# Reading an antibody interface with the Uup C-terminal domain

Our target is an ABC transporter Uup C-terminal domain-containing protein from Anaerolineae, and the sequence here may be just one domain of it. The site is a mostly helical surface with a short stretch of loop, and the binder is an antibody Fv.

Target sequence: MADKSSDSYDKVRLYRELVLKYEEIDAEIDALIMAVSGAPDKLSSTERDRYRELARRRDELQNEMRWLEQQLMGEDDPDKTE

Starting heavy and light chains: VH: QVQLQESGPGLVAPSQSLSITCTVSGFSLTDHDVNWVRQPPGKGLEWLGMIGYDGSTNYNSALKSRLSISKDNSKSQVFLKMNSLHTDDTARYYCARERLGHYNYWGQGTTLTVSS VL: DIVLTQSPASLSASVGETVTITCRASGNIILLLAWYQQKQGKSPQLLVYSADFLADGVPSRFSGSGSGTQYSLKINSLQPEDFGSYYCQHGLNNIFTFGGGTKLEIK

This is the structural model for those sequences.
Amino acid sequence: MADKSSDSYDKVRLYRELVLKYEEIDAEIDALIMAVSGAPDKLSSTERDRYRELARRRDELQNEMRWLEQQLMGEDDPDKTE
Amino acid sequence: QVQLQESGPGLVAPSQSLSITCTVSGFSLTDHDVNWVRQPPGKGLEWLGMIGYDGSTNYNSALKSRLSISKDNSKSQVFLKMNSLHTDDTARYYCARERLGHYNYWGQGTTLTVSS
Amino acid sequence: DIVLTQSPASLSASVGETVTITCRASGNIILLLAWYQQKQGKSPQLLVYSADFLADGVPSRFSGSGSGTQYSLKINSLQPEDFGSYYCQHGLNNIFTFGGGTKLEIK
């Protein structure tokens, strides 16, 4: 069905989009944590809720990125064709 | 502001052990991985090892038998220990915050001299 | 393990010139390559990540490129503050490695 080159191109493009989203989320986490000198337990209730949501989204992105890395390495790495 | 600062003994005799502390601020060690990198005088950068946000560790395979990395999340400190020092271990030692396989913040480094 | 081979080991160029530094990986690194600048006596600073994303605050005269095993850092219109050492670096699966470095001297 799908061309392998087209599939690899789509996965690389998606991976790069996820990198940018991860950077955005991580910057927002940095901003929240810097406001309390690196002590998350000093966040207000509203800030803690936002922090938890951001951390959840970051973890989801990281998991998806790890999956894409494995797919891209397997497609382009002969050692991964075992 | 995200900051990392290394502190260590400065001068150590051969065969003894090194202990360097990286103190971080502006971020939590439960959010980011920290890596250790060294640079001998006039030479390039060498990766030593890492400790993950979850406490997992990995080390440069050539140095693994002599290295130990640990942390204390509540004190915002990461620790590097290296045993059986040689004069070749003379270098500037850095800690760096890792993100997606690269280092976006570095400490200023601390110099270790291994000499009798 | 991935080995990064950086070239040239050193180069000299004049202000206003364009230079290119290359980094070759021993295997496919799927764009997971970063570039750092280290000025004399200072810590390394991130210039480029993921092969061609420019880090915040880095001048647009710096650009990264490459894919597979071949990567480059290009510096257009060199400025006096660009002299120093440059390193490529790869990291994946909690394993990291650096290239040997390139020393850039400004005439």

Numbering runs sequentially along each chain, without an antibody numbering scheme. All the structures and effects we discuss come from computation, not from experiment. We compare each variant with the parent sequence, meaning the best design up to that point.

## 1. Light Tyr49Arg

Under light Tyr49Arg, predicted binding to the target is better. The tyrosine at this framework position rests against target Val19 and Glu23. Arginine gives up Val19 but stays against Glu23 and forms a salt bridge with it, while heavy Arg99 loses its own bridge to that glutamate. Pairing the acid from this position probably outweighs the losses, which include some heavy-chain packing. We carry the change forward.

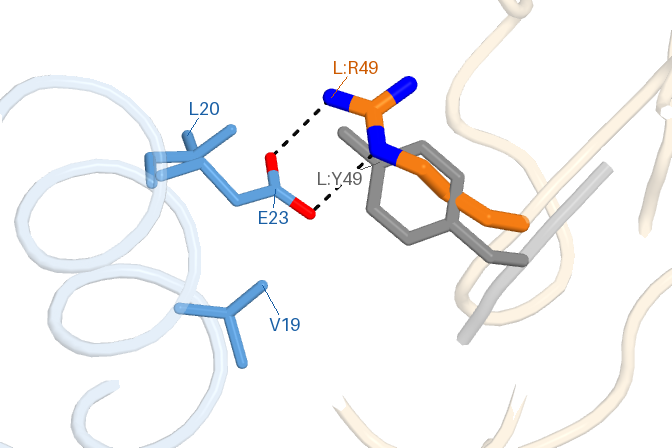
Light Tyr49Arg beside target Val19, Leu20 and Glu23, with the old side chain in gray, the new one in orange and the target's residues in blue. Each close-up shows one of several predicted models, with close polar atoms joined by dashes; the text counts only contacts that most of the models share.

## 2. Heavy Gly26Asn

With heavy Gly26Asn, the predicted affinity for the target rises. This CDR-H1 glycine only grazes the target around Ile33, Met34, Ser37 and Gly38. Asparagine supplies a side chain that settles against Met34. Elsewhere, heavy Asp31 regains its packing on target Tyr51, and several close approaches between like charges disappear. The gain may come from both the new contact and this resettling. Heavy Asn26 joins the parent sequence.

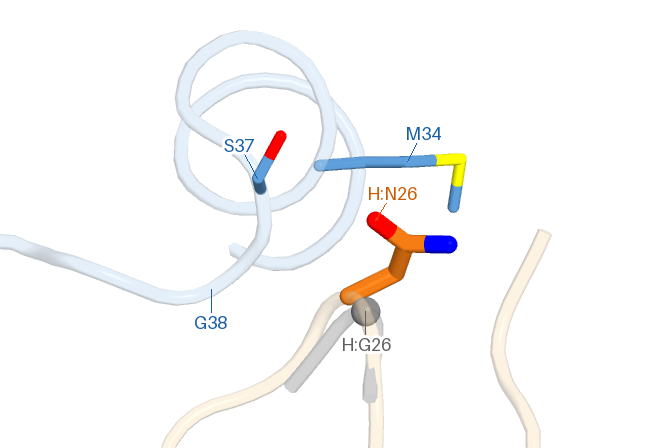
Heavy Gly26Asn with target Met34, Ser37 and Gly38.

## 3. Light Ser50Asp

Computationally, the binder carrying light Ser50Asp compares very unfavorably with the parent sequence. The CDR-L2 serine has a backbone-mediated hydrogen bond with target Arg16. You might expect an acid to suit that arginine, yet the aspartate finds no stable partner. The whole pose shifts, and heavy Asp31 and His32 lose their polar links to target Arg58 and Asp26. Perhaps a negative charge fits poorly so near light Asp52 and the target's hydrophobic Val19. We keep the serine.

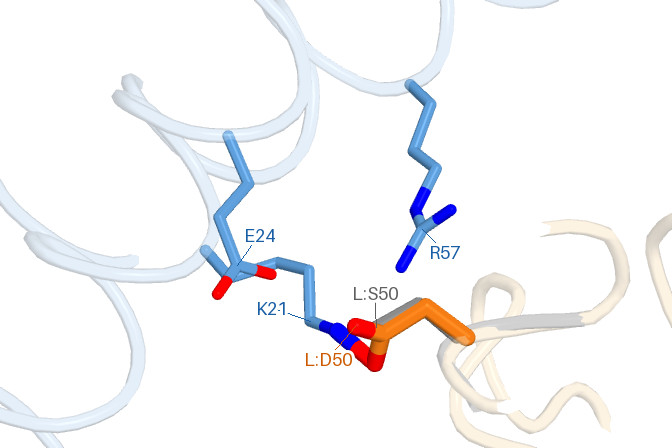
Light Ser50Asp with target Lys21, Glu24 and Arg57, the old binder laid onto the new pose.

## 4. Heavy Tyr53Arg

Following heavy Tyr53Arg, the modelled complex is more stable. The CDR-H2 tyrosine has no lasting contact with the target. Arginine reaches a salt bridge with target Asp59 and a hydrogen bond with Gln62, and it lies against Arg58. That brings two positive charges together, but the new interactions seem to more than pay for it. Meanwhile, heavy His32 moves its hydrogen bond from target Asp26 to Asp30. The parent sequence now includes heavy Arg53.

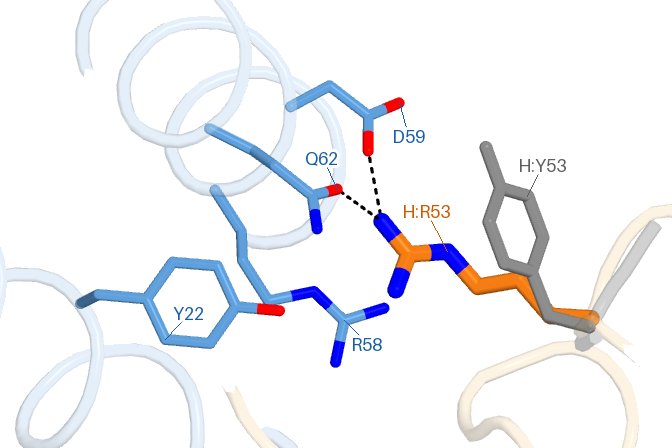
Heavy Tyr53Arg with target Tyr22, Arg58, Asp59 and Gln62.

## 5. Light Leu31Phe

Here light Leu31Phe keeps predicted binding steady. In the parent sequence, this CDR-L1 leucine just brushes target Val12 and Arg16. The larger aromatic ring lies against Val12, Tyr15 and Leu72, a chemically sensible match. The contacts do not explain why that brings no benefit, and we stay with leucine.

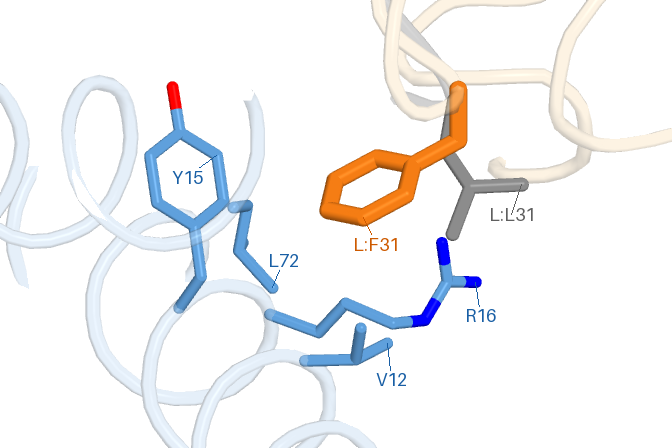
Light Leu31Phe with target Val12, Tyr15, Arg16 and Leu72.

## 6. Heavy Arg99Trp

Under heavy Arg99Trp, binding is predicted to be worse. This CDR-H3 arginine lies along target Tyr22, Glu23 and Asp26, forming a salt bridge with Asp26. Tryptophan retains only the packing on Glu23, and heavy His32 switches back from target Asp30 to Asp26. A rigid, largely nonpolar ring is probably a poor substitute for a flexible hydrogen-bond donor in this acidic patch. The arginine stays.

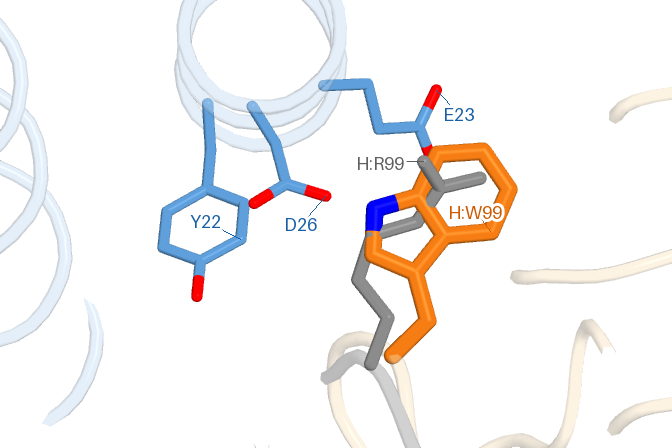
Heavy Arg99Trp with target Tyr22, Glu23 and Asp26.

## 7. Heavy Phe27Met

With heavy Phe27Met, the computed affinity stays about where it was. The CDR-H1 phenylalanine only skims target Asp30, Ile33 and Gly38, and methionine likewise skims Ile33 and Gly38. One hydrophobic side chain apparently stands in for another where there is little direct contact to lose. The parent sequence is unchanged.

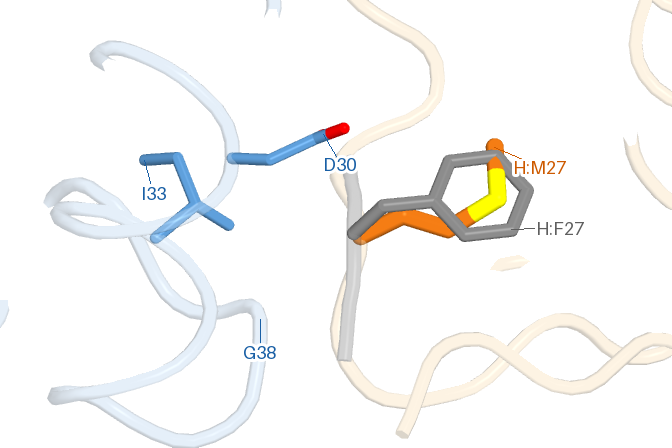
Heavy Phe27Met with target Asp30, Ile33 and Gly38.

## 8. Light Ser50Ile

The binder carrying light Ser50Ile is computed to bind comparably to the parent sequence. The hydrogen bond with target Arg16 goes, but isoleucine nestles against Val19, and light Leu32 picks up contact with target Glu69. It looks like an even trade, which suggests that the trouble with aspartate was more than a missing hydrogen bond. We retain serine.

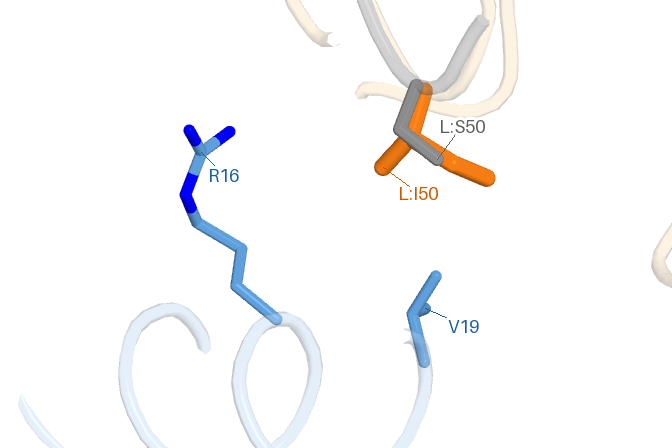
Light Ser50Ile with target Arg16 and Val19.

## 9. Heavy Arg99Glu

Following heavy Arg99Glu, the complex is predicted to be less stable. Glutamate still lies against target Tyr22 and Asp26, but the arginine's salt bridge is replaced by a negative charge close to both Glu23 and Asp26. Heavy Arg97 also loses its bridge to target Asp26. Repulsion is the likely cost, and a new hydrogen bond from heavy Arg53 to target Tyr22 does not make up for it. We set this variant aside.

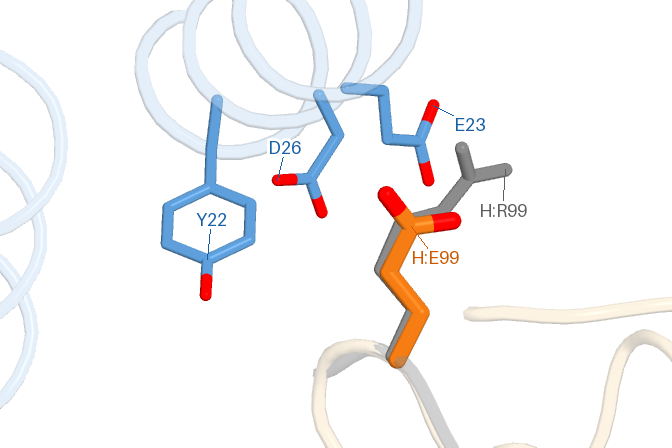
Heavy Arg99Glu with target Tyr22, Glu23 and Asp26.

## 10. Heavy Arg97Asn

Here heavy Arg97Asn lowers predicted binding. The arginine, also in CDR-H3, forms salt bridges with target Asp26 and Asp30, which sit about a helical turn apart. Asparagine is shorter and neutral, and it holds on to neither. Heavy Arg53 again gains a hydrogen bond to target Tyr22, but losing reach and charge opposite the acidic pair appears to matter more. Heavy Arg97 remains.

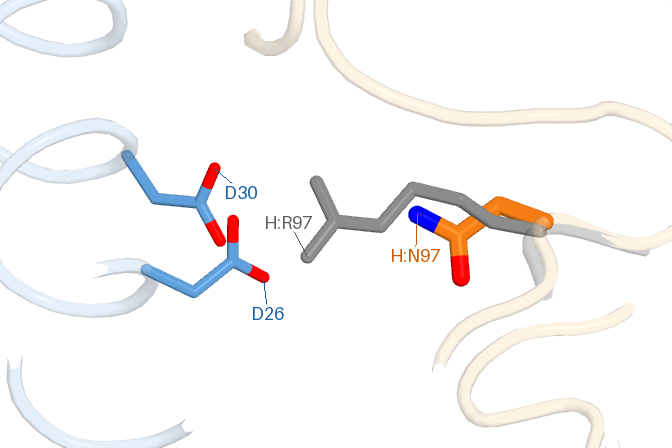
Heavy Arg97Asn with target Asp26 and Asp30.

## 11. Heavy Phe27Lys

Under heavy Phe27Lys, modelled binding is far worse. Where phenylalanine scarcely meets the target, lysine lies against Asp30 and forms a salt bridge with it. But look at the rest of the loop. Heavy Asn26 leaves target Met34, heavy Asp31 loses its backbone hydrogen bond with target Arg58, and heavy His32 loses its bond to target Asp30. Since methionine is tolerated, a hydrophobic residue here may support the shape of CDR-H1. We keep phenylalanine.

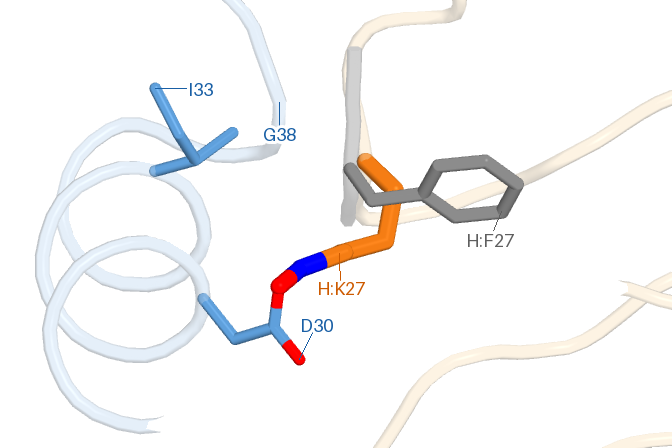
Heavy Phe27Lys with target Asp30, Ile33 and Gly38.

## 12. Heavy Arg99Gln

With heavy Arg99Gln, the expected affinity holds roughly level. Glutamine replaces the arginine's packing and salt bridge with a hydrogen bond to target Asp26, and heavy Arg97 loses its bridge to that same aspartate. Set beside tryptophan and glutamate, this suggests that position 99 needs a polar partner for Asp26, though not necessarily a charged one. The parent sequence keeps arginine.

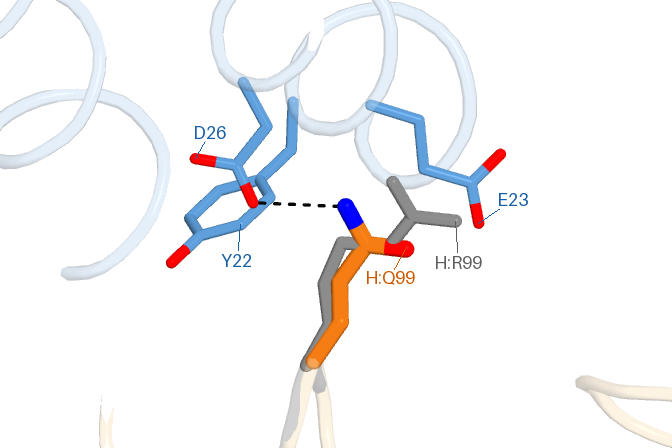
Heavy Arg99Gln with target Tyr22, Glu23 and Asp26.

## 13. Heavy Leu100Ile

Computationally, the heavy Leu100Ile variant binds about as well as the parent sequence. This CDR-H3 leucine sits against a hydrophobic patch formed by target Val19, Tyr22 and Met65, and isoleucine touches the same residues. The patch seems to accept either branching pattern at this size. Leucine stays.

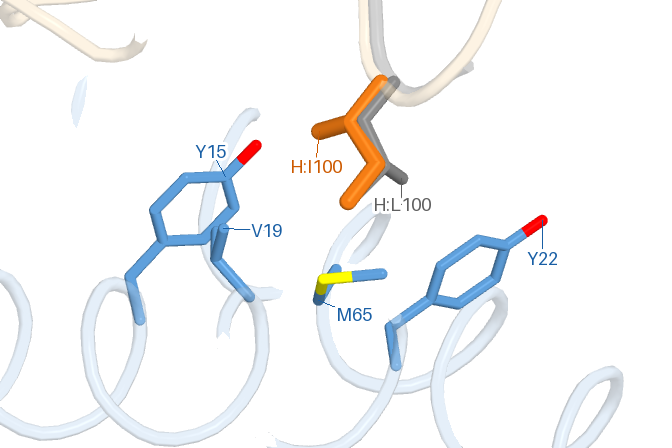
Heavy Leu100Ile with target Tyr15, Val19, Tyr22 and Met65.

## 14. Heavy Ser28His

Following heavy Ser28His, the modelled complex is about equally stable. The CDR-H1 serine rests on target Pro40, and histidine does the same. Its ring finds no further partner, which probably explains why the added bulk makes little difference. We do not adopt it.

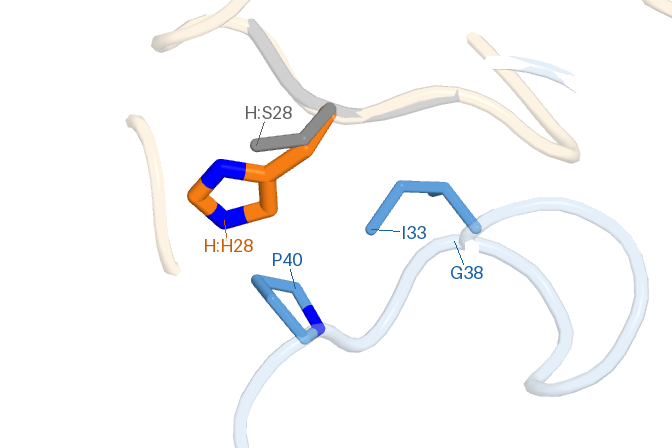
Heavy Ser28His with target Ile33, Gly38 and Pro40.

## 15. Light Leu31Ile

Here light Leu31Ile leaves predicted binding essentially unchanged. Isoleucine presses against target Tyr15 and Arg16, making fuller contact than leucine does. However, light Ser50 loses its hydrogen bond with target Arg16, and heavy Arg97 its bridge to target Asp26. These may cancel the gain, or the position may simply contribute little. The parent sequence stands.

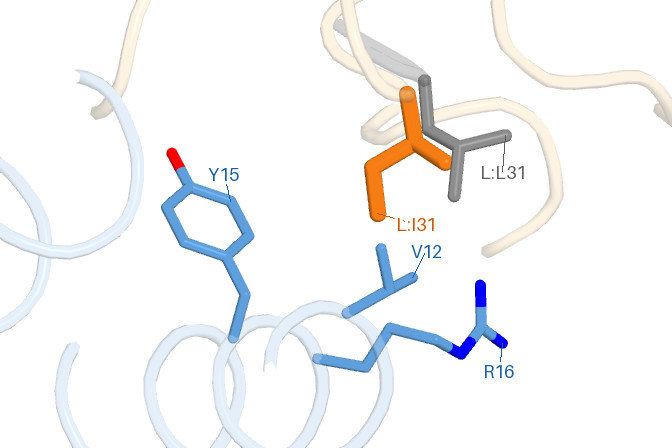
Light Leu31Ile with target Val12, Tyr15 and Arg16.

## 16. Heavy Asn26Gln

Under heavy Asn26Gln, computed binding is largely unaffected. Glutamine preserves the contact with target Met34 and, being one carbon longer, also reaches Ser37. Having a side chain against Met34 appears to count for more than its exact length. We continue with asparagine.

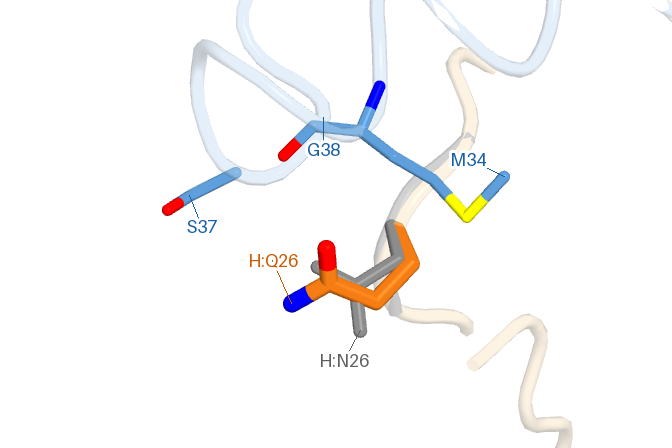
Heavy Asn26Gln with target Met34, Ser37 and Gly38.

## 17. Heavy Ser28Ile

With heavy Ser28Ile, the predicted affinity stays about the same. Isoleucine rests on target Pro40, just as serine and histidine do. A hydrophobic side chain might seem a better match for proline, but this contact looks insensitive to the chemistry we have seen here. Serine remains.

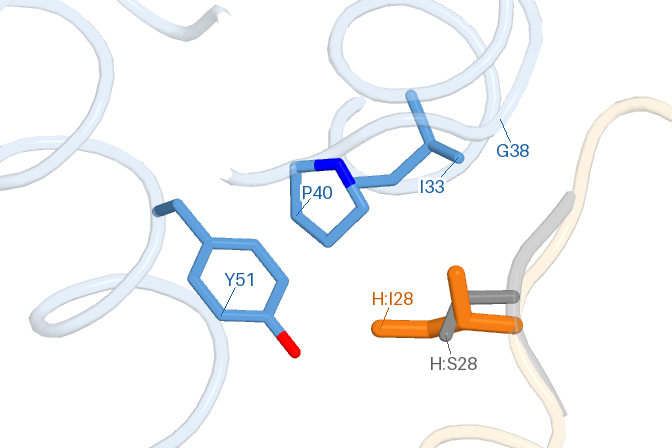
Heavy Ser28Ile with target Ile33, Gly38, Pro40 and Tyr51.

## 18. Light Leu31Ala

The binder carrying light Leu31Ala is computed to be on a par with the parent sequence. Alanine gives up the leucine's faint touch on target Val12 and Arg16, and heavy Arg97 again loses its bridge to target Asp26. With phenylalanine, isoleucine and alanine all behaving like leucine, this position probably contributes little. We leave it as it is.

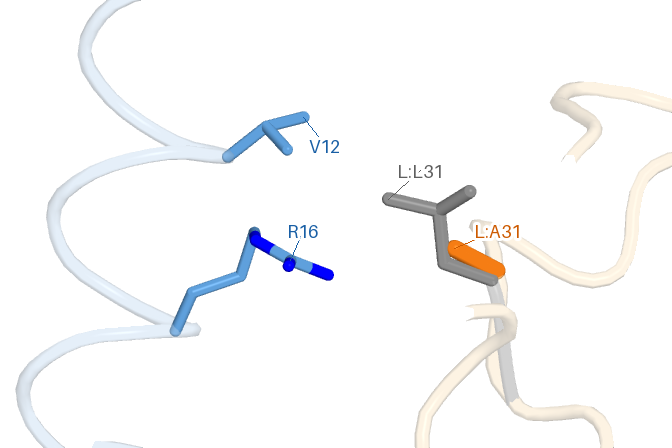
Light Leu31Ala with target Val12 and Arg16.

## What the target wants from a binder

The best design combines light Tyr49Arg with heavy Gly26Asn/Tyr53Arg. It is predicted to bind far better than the starting antibody, and its interface is modelled with confidence.

Final heavy and light chains: VH: QVQLQESGPGLVAPSQSLSITCTVSNFSLTDHDVNWVRQPPGKGLEWLGMIGRDGSTNYNSALKSRLSISKDNSKSQVFLKMNSLHTDDTARYYCARERLGHYNYWGQGTTLTVSS VL: DIVLTQSPASLSASVGETVTITCRASGNIILLLAWYQQKQGKSPQLLVRSADFLADGVPSRFSGSGSGTQYSLKINSLQPEDFGSYYCQHGLNNIFTFGGGTKLEIK

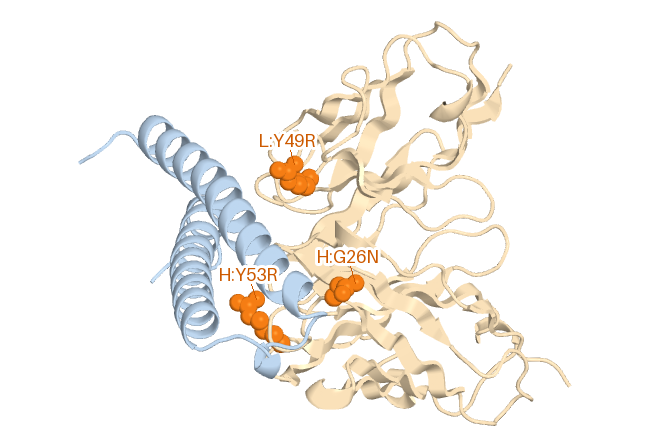
The whole final complex, with the target in pale blue, the binder in pale orange and the side chains that differ from the start as orange spheres.

Above all, the predictions favor long, positive side chains facing the target's acids: light Arg49 for Glu23, heavy Arg53 for Asp59 and its neighbor Gln62, and heavy Arg97 for Asp26 and Asp30. Heavy position 99 does well with arginine or glutamine, either of which can bond to target Asp26.

They also favor an amide side chain at heavy 26 against target Met34, and accept leucine or isoleucine at heavy 100 against target Val19, Tyr22 and Met65. Heavy 28 and light 31 tolerate varied side chains without gain. Other contacts were never probed by a change, including heavy Asp31 with target Tyr51 and Arg58, light Asp52 with target Arg16, and the hydrophobic packing of light Ile30, Leu32, Phe53 and Leu92.

The predictions argue against an acid at light 50, an acid or tryptophan at heavy 99, and a short, neutral replacement for heavy Arg97. They also favor keeping heavy 27 hydrophobic, since the salt bridge a lysine makes there comes with the loss of contacts along its loop.